The target is an ABM domain-containing protein from Methanobrevibacter.

Target sequence: MDFILVLAKIQPKEGCQDSIIELADELVYETLQEEGNIEYQLLQSCENDTLTFVEKWESPEALKRHMGSPHFLNFGEESGEFVENMDIQVIGAKEIKF

Starting minibinder: GVNLKDGYYLLFLTEPGVSPKFAIKLANSYFVFEDKKGNRAFIIFFKDKERQDKVFNAIKLSKEQMKEEVKELEKEGYKLVKEEILNR

A model of the two together, with the target as the first chain:
């Protein structure tokens, strides 16, 4: 296993996508400075208003610490009123190189 | 060791001085573990799943999974520093 891949898919409430994106700025900035974070970015769908965090972590322990960090807890608290649904996949990944 | 009840659990690993205040507000009880650096682990217990599910985007563990997590925390130098029982 080379890293932990996380796909966190958010369905915003109607008209709330931009509010979530704005709140995510601090989350992304702070997360990129965490020990054990390899990659952390928020992506928009071209087809609808869904948002996806695509994350790579060195270990499950790094991910666990992230999910208890001040910036993560604050994002969860502030964004909850704008979120209809969220689906999170946590995957042990091995990169296949061609 | 801690005595874990049947029910629903959340785990938060936090930096010194950080607490998962919203989860604690909804909890029936919780344990706090600390390591020598002041890092904290919160083991948060709920009697019902509805309360657990109100805590957005958290690590949900079964009782058995939480027992294993406590063993790992103790191996990493965390010690129990608080048990709080809330009347709810």
């Amino acid at each position: 296993m080379d890293f932990i891949l996380v796909l966190a898919k958010i369905q915003p409430k109607e008209g709330c996508q931009d509010s979530i994106i704005e709140l995510a700025d601090e989350l992304v900035y702070e997360t990129l400075q965490e020990e054990g974070n390899i990659e952390y970015q928020l992506l928009q769908s071209c087809e609808n208003d869904t948002l996806t965090f695509v994350e790579k972590w060195e270990s499950p322990e790094a991910l666990k610490r992230h999910m208890g960090s001040p910036h993560f807890l604050n994002f969860g608290e502030e964004s909850g009123e704008f979120v209809e649904n969220m689906d999170i996949q946590v995957i042990g990944a091995k990169e296949i190189k061609f | 060791g801690v005595n874990l009840k049947d029910g629903y659990y959340l785990l938060f690993l936090t930096e010194p001085g950080v607490s998962p205040k919203f989860a604690i507000k909804l909890a029936n009880s919780y344990f706090v573990f600390e390591d020598k650096k002041g890092n904290r682990a919160f083991i948060i217990f709920f009697k019902d799943k509805e309360r657990q599910d109100k805590v957005f985007n958290a690590i949900k563990l079964s009782k058995e999974q939480m027992k294993e997590e406590v063993k790992e925390l103790e191996k990493e130098g965390y010690k129990l520093v608080k048990e709080e029982i809330l009347n709810r």

Every structure and change in binding described here is computed rather than measured.

## Round 1

Binder loop residues E15 and N57 have no assignable contacts, since the starting design has no reliable placement on the target. Is E15W+N57I a good or bad idea for binding?

Prediction: A bad idea; modelled binding drops. The variant's placement is also uncertain, so contacts cannot explain why.

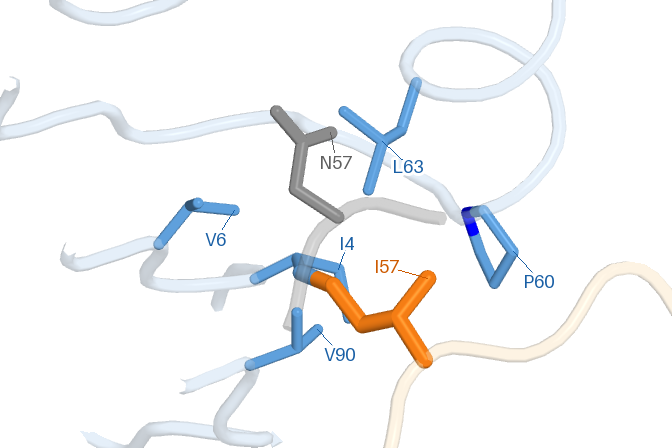
N57I near target I4, V6 and L63, with the old binder laid onto the new pose (old side chain gray, new orange, target residues blue). Only one of the repeated predictions is pictured each time, with dashes for its possible hydrogen bonds; the description keeps to bonds found in a majority of the models.

## Round 2

Binder R40, in strand 3, and F56, in a loop, have no known partners. What does R40K+F56P do to binding?

Prediction: It weakens computed binding. No trustworthy pose emerges to suggest a cause.

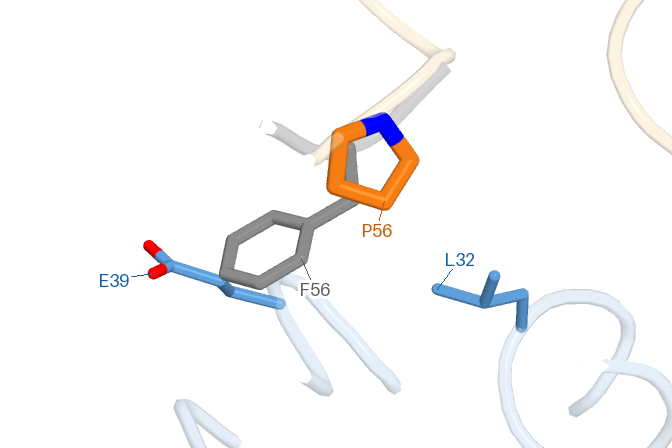
F56P near target L32 and E39, with the old binder laid onto the new pose.

## Round 3

Binder F12 and L13 lie in strand 1 and, like E15, lack defined contacts. Should I expect F12I+L13H+E15D to boost binding?

Prediction: No, expect a decline. Docking remains unresolved, as does the reason.

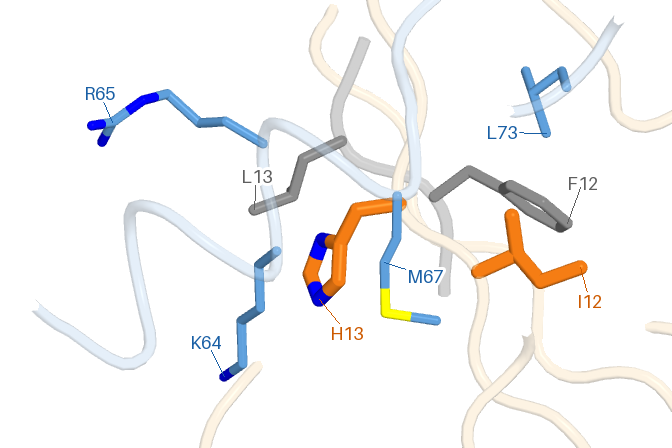
L13H and F12I with target K64, R65, M67 and L73.

## Round 4

Is E15Y+S19A+N57T, at three binder loop positions with unknown partners, a good or bad idea?

Prediction: Neither, really. Modelled binding holds about steady without a settled pose, and the starting design remains the parent sequence.

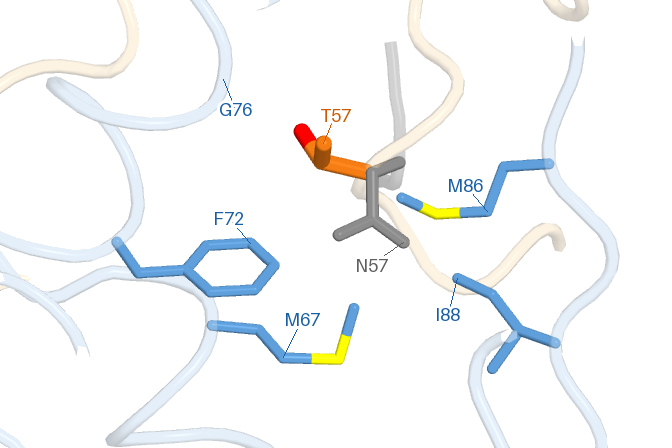
N57T with target M67, F72 and M86.

## Round 5

Neither binder S19 nor F22, in helix 1, has established contacts. What does S19E+F22L do to binding?

Prediction: It greatly strengthens predicted binding, and the variant becomes the parent sequence. A defined pose appears, with E19 grazing target L73 and L22 grazing target E77. Such light contacts hardly explain the gain, and neither swap can be credited alone.

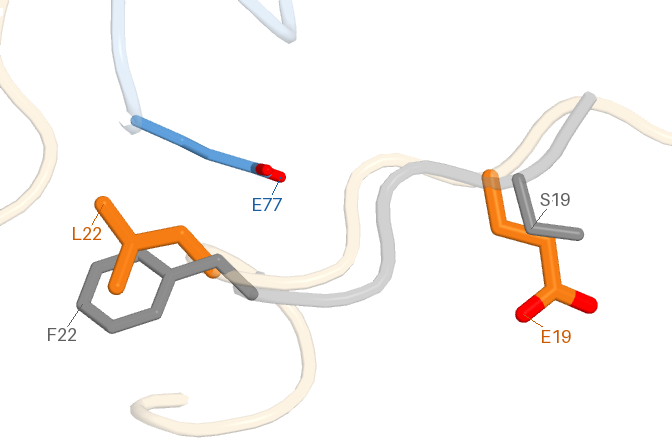
S19E+F22L with target E77.

## Round 6

Binder F56 rests against target G76, G80, V83 and M86, and binder N57 against F72 and M86. Binder E69, in helix 3, forms a salt bridge with target K64. Should I expect F56S+N57L+E69D to boost binding?

Prediction: No, expect a decline. L57 adds target F75 and G76, D69 keeps the bridge, and binder I59 reaches target L63, but S56 only brushes M86 and I88. Losing the aromatic ring may outweigh the additions.

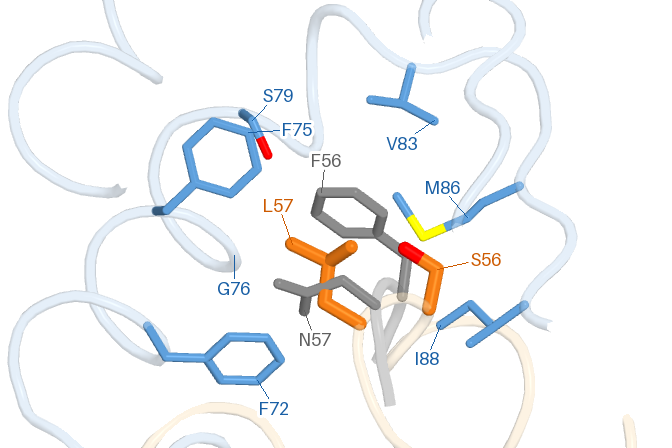
N57L and F56S with target F72, F75, G76 and M86.

## Round 7

Binder F12 leans on target L73, which binder loop residue P20 skims, while F56 covers the patch around target V83. Is F12V+P20L+F56L a good or bad idea?

Prediction: A bad idea; computed binding drops sharply. The pose becomes unreliable, perhaps because two aromatic contacts shrink at once.

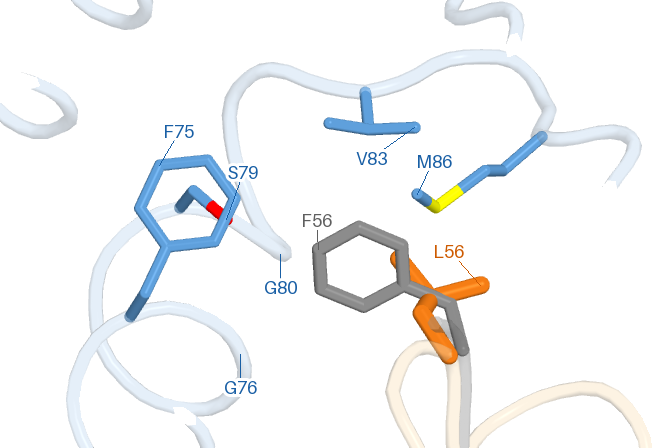
F56L near target G76, V83 and M86, with the variant laid onto the earlier design's pose.

## Round 8

Binder P20 lightly touches target L73, K21 in helix 1 skims target E77, and loop residue A58 grazes target M67 and I88. F56 occupies its usual patch. What does P20I+K21G+F56L+A58F do to binding?

Prediction: It weakens modelled binding. I20 settles on L73, G21 still skims E77, F58 meets target V6, M67, F72, I88 and V90, and binder I59 gains K64. L56 trades target G80 and V83 for F72 and F75, while binder N57 loses F72. The added bulk may rearrange the loop unfavorably.

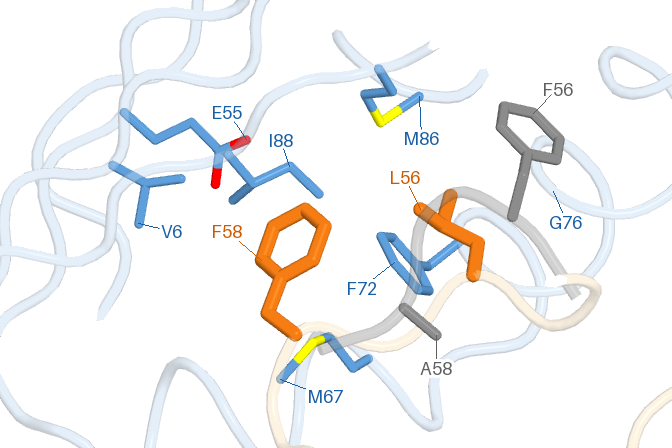
F56L and A58F with target V6, M67, F72 and M86.

## Round 9

Binder E19 grazes target L73, and binder E69 pairs with target K64. Should I expect E19V+E69Y to boost binding?

Prediction: No, expect a steep decline. The binder no longer docks reliably. Tyrosine cannot keep the salt bridge, a plausible cause, though E19V may also contribute.

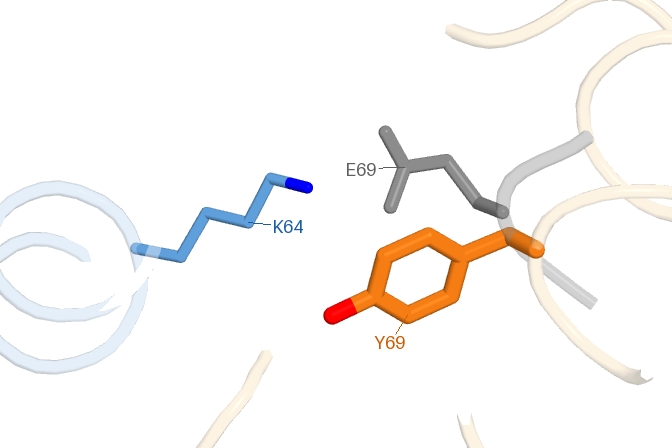
E69Y with target K64.

## Round 10

Binder loop residue V18 sits against target P70. Is V18I a good or bad idea?

Prediction: Neither; computed binding is about the same, and the parent sequence keeps valine. I18 also meets P70, suggesting that the extra carbon adds little.

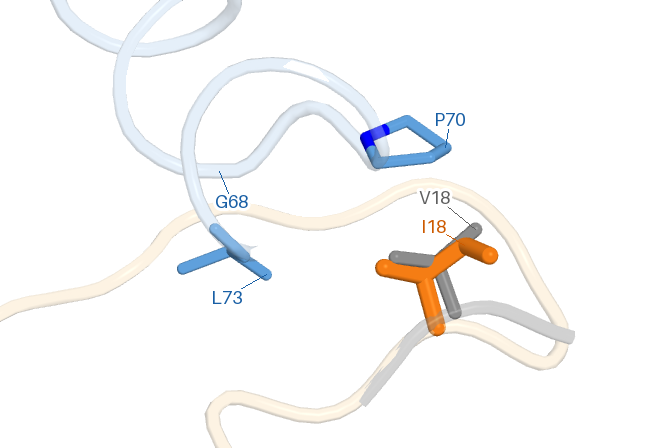
V18I with target G68, P70 and L73.

## Round 11

Binder E15 and I85, the latter in strand 4, make no lasting target contact, while F56 spans target G76, G80, V83 and M86. What does E15P+F56P+I85V do to binding?

Prediction: It strengthens predicted binding, and all three swaps enter the parent sequence. P15 nestles against target P70 and binder I59 gains K64, although P56 keeps only G76 and V85 stays off the interface. The new proline-to-proline contact may offset the lost ring.

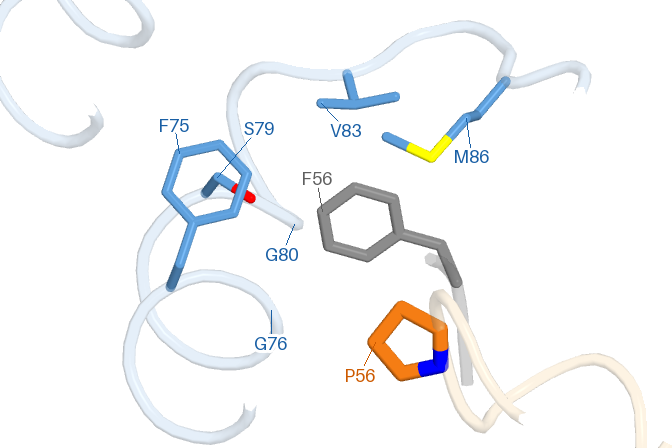
F56P with target G76, G80, V83 and M86.

## Round 12

Binder P15 contacts target P70, and binder loop residue L61 has no steady partner. Should I expect P15E+L61Y to boost binding?

Prediction: No, expect a decline. E15 loses P70, and Y61 merely brushes target K64 as binder I59 leaves it. This fits a useful role for the rigid, nonpolar proline, without isolating it.

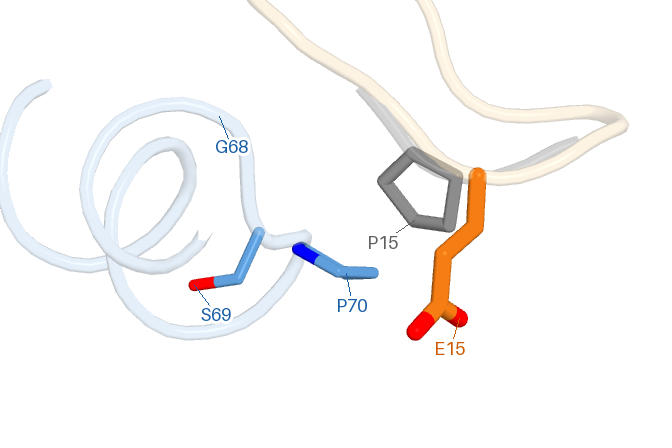
P15E with target G68, S69 and P70.

## Round 13

Binder P56 touches target G76, and loop residue I59 touches target K64 and M67; binder L61 and V85 lack stable contacts. Is P56F+I59L+L61Y+V85I a good or bad idea?

Prediction: A good idea; modelled affinity rises, making this the parent sequence. F56 regains target G80, V83 and M86, L59 keeps only M67, Y61 grazes K64, and I85 remains uninvolved. Restored aromatic packing may help, though the swaps come together.

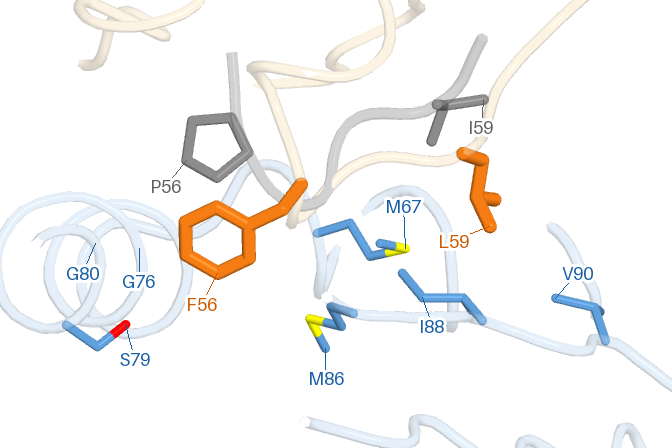
P56F and I59L with target M67, G76, G80 and M86.

## Round 14

Binder F56 again lies across target G76, G80, V83 and M86. What does F56P alone do to binding?

Prediction: It greatly weakens computed binding. P56 just skims G76. A broad ring probably suits the surface left open by the target's helical glycines, and proline may also distort the loop. Round 11 thus likely improves despite this swap.

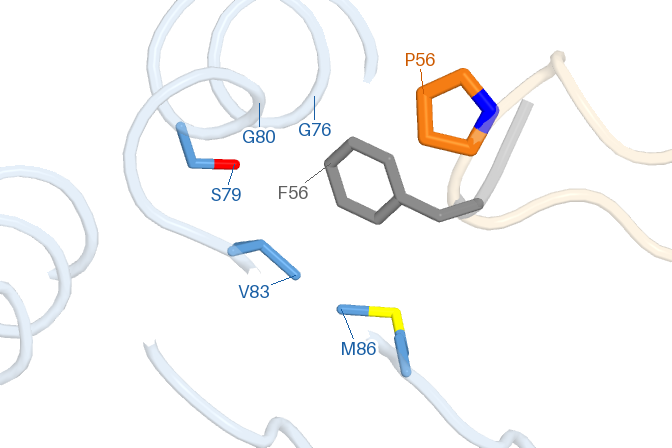
F56P with target G76, S79, G80, V83 and M86.

## Round 15

Binder F56 covers the same patch, N57 contacts target F72, and L59 contacts target M67. Binder E76, in helix 3, lies near the like-charged target E61. Should I expect F56T+N57Y+L59W+E76N to boost binding?

Prediction: No, expect a large decline. Y57 meets target I10, F72, F75, G76 and M86 and hydrogen-bonds to S79, W59 adds target L63, and N76 removes the like-charge pairing. However, T56 scarcely reaches target G76, so these gains apparently cannot replace the ring.

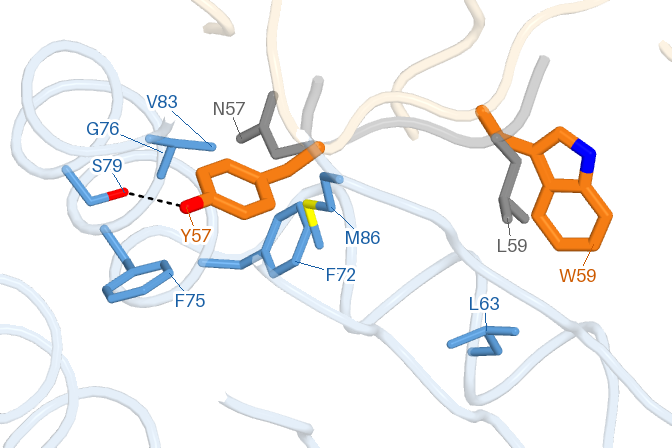
N57Y and L59W with target L63, F72, F75 and S79.

## Round 16

Binder N57 rests on target F72. Is N57F a good or bad idea?

Prediction: A good idea; predicted affinity rises, and F57 joins the parent sequence. It contacts target I10, F72, F75, G76, V83 and M86, although binder F56 loses G80. This largely hydrophobic pocket probably suits a phenyl ring better than a polar amide.

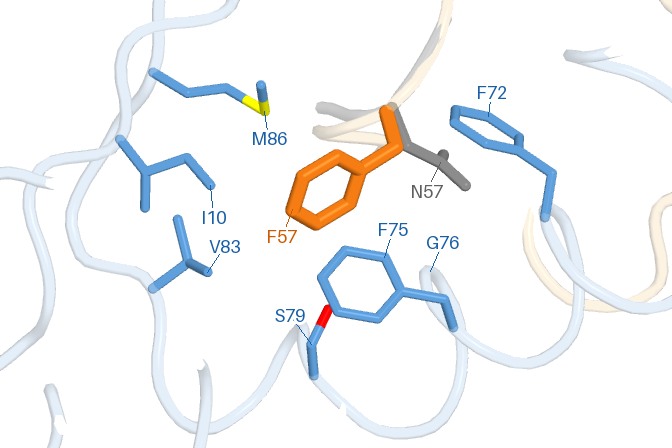
N57F with target I10, F72, F75, V83 and M86.

## Round 17

Binder L13 lies against target K64, F56 now lines target V83, E84, N85 and M86, and F57 fills its pocket. What does L13E+F56P+F57Y do to binding?

Prediction: It sharply weakens modelled binding. E13 only brushes target K64, R65 and G68, and P56 contacts G76 and M86. Y57 loses V83 but hydrogen-bonds to target S79. Given round 14, F56P is a likely contributor.

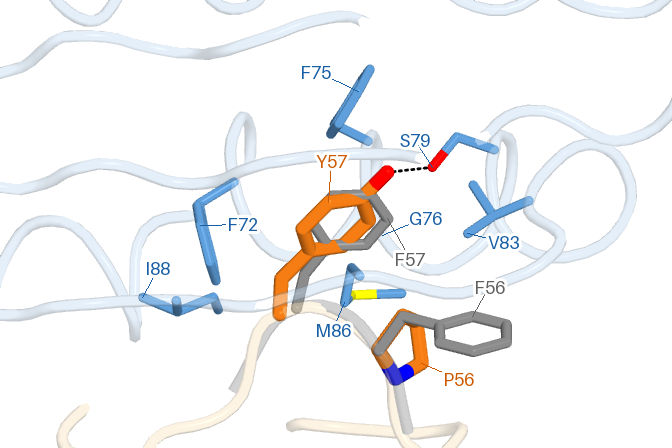
F57Y and F56P with target F72, G76, S79 and M86.

## What the target wants

The best design comes from round 16, carries E15P+S19E+F22L+N57F+I59L+L61Y, and is predicted to bind far better than the start.

Final sequence: GVNLKDGYYLLFLTPPGVEPKLAIKLANSYFVFEDKKGNRAFIIFFKDKERQDKVFFALKYSKEQMKEEVKELEKEGYKLVKEEILNR

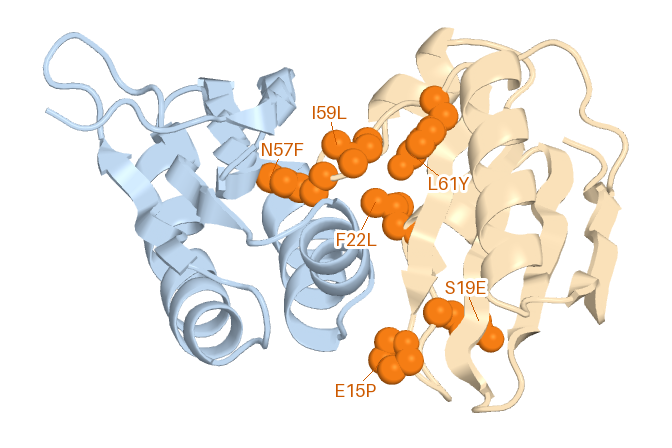
The final complex, with the target pale blue, the binder pale orange, and side chains that differ from the start as orange spheres.

The predictions favor neighboring phenylalanines at binder positions 56 and 57, each supported by a single swap. F56 lies along target V83 to M86, while F57 fills the hydrophobic pocket around target I10, F72 and F75.

Around them, the favored design uses mostly nonpolar contacts: binder F12 and P20 on target L73, L13 on K64, T14 on G68, V18 on P70 (isoleucine serves about equally), and L59 on M67. Acidic binder E69 pairs with target K64. Binder P15, E19, L22 and Y61 also arrive with predicted gains, but only in combinations, and none is a main contact in the final model.

The predictions argue most clearly against proline at binder position 56. Serine, threonine or leucine there, and loss of the charge at position 69, also accompany declines, always alongside other swaps. Extra contacts elsewhere are no dependable substitute for the aromatic pair.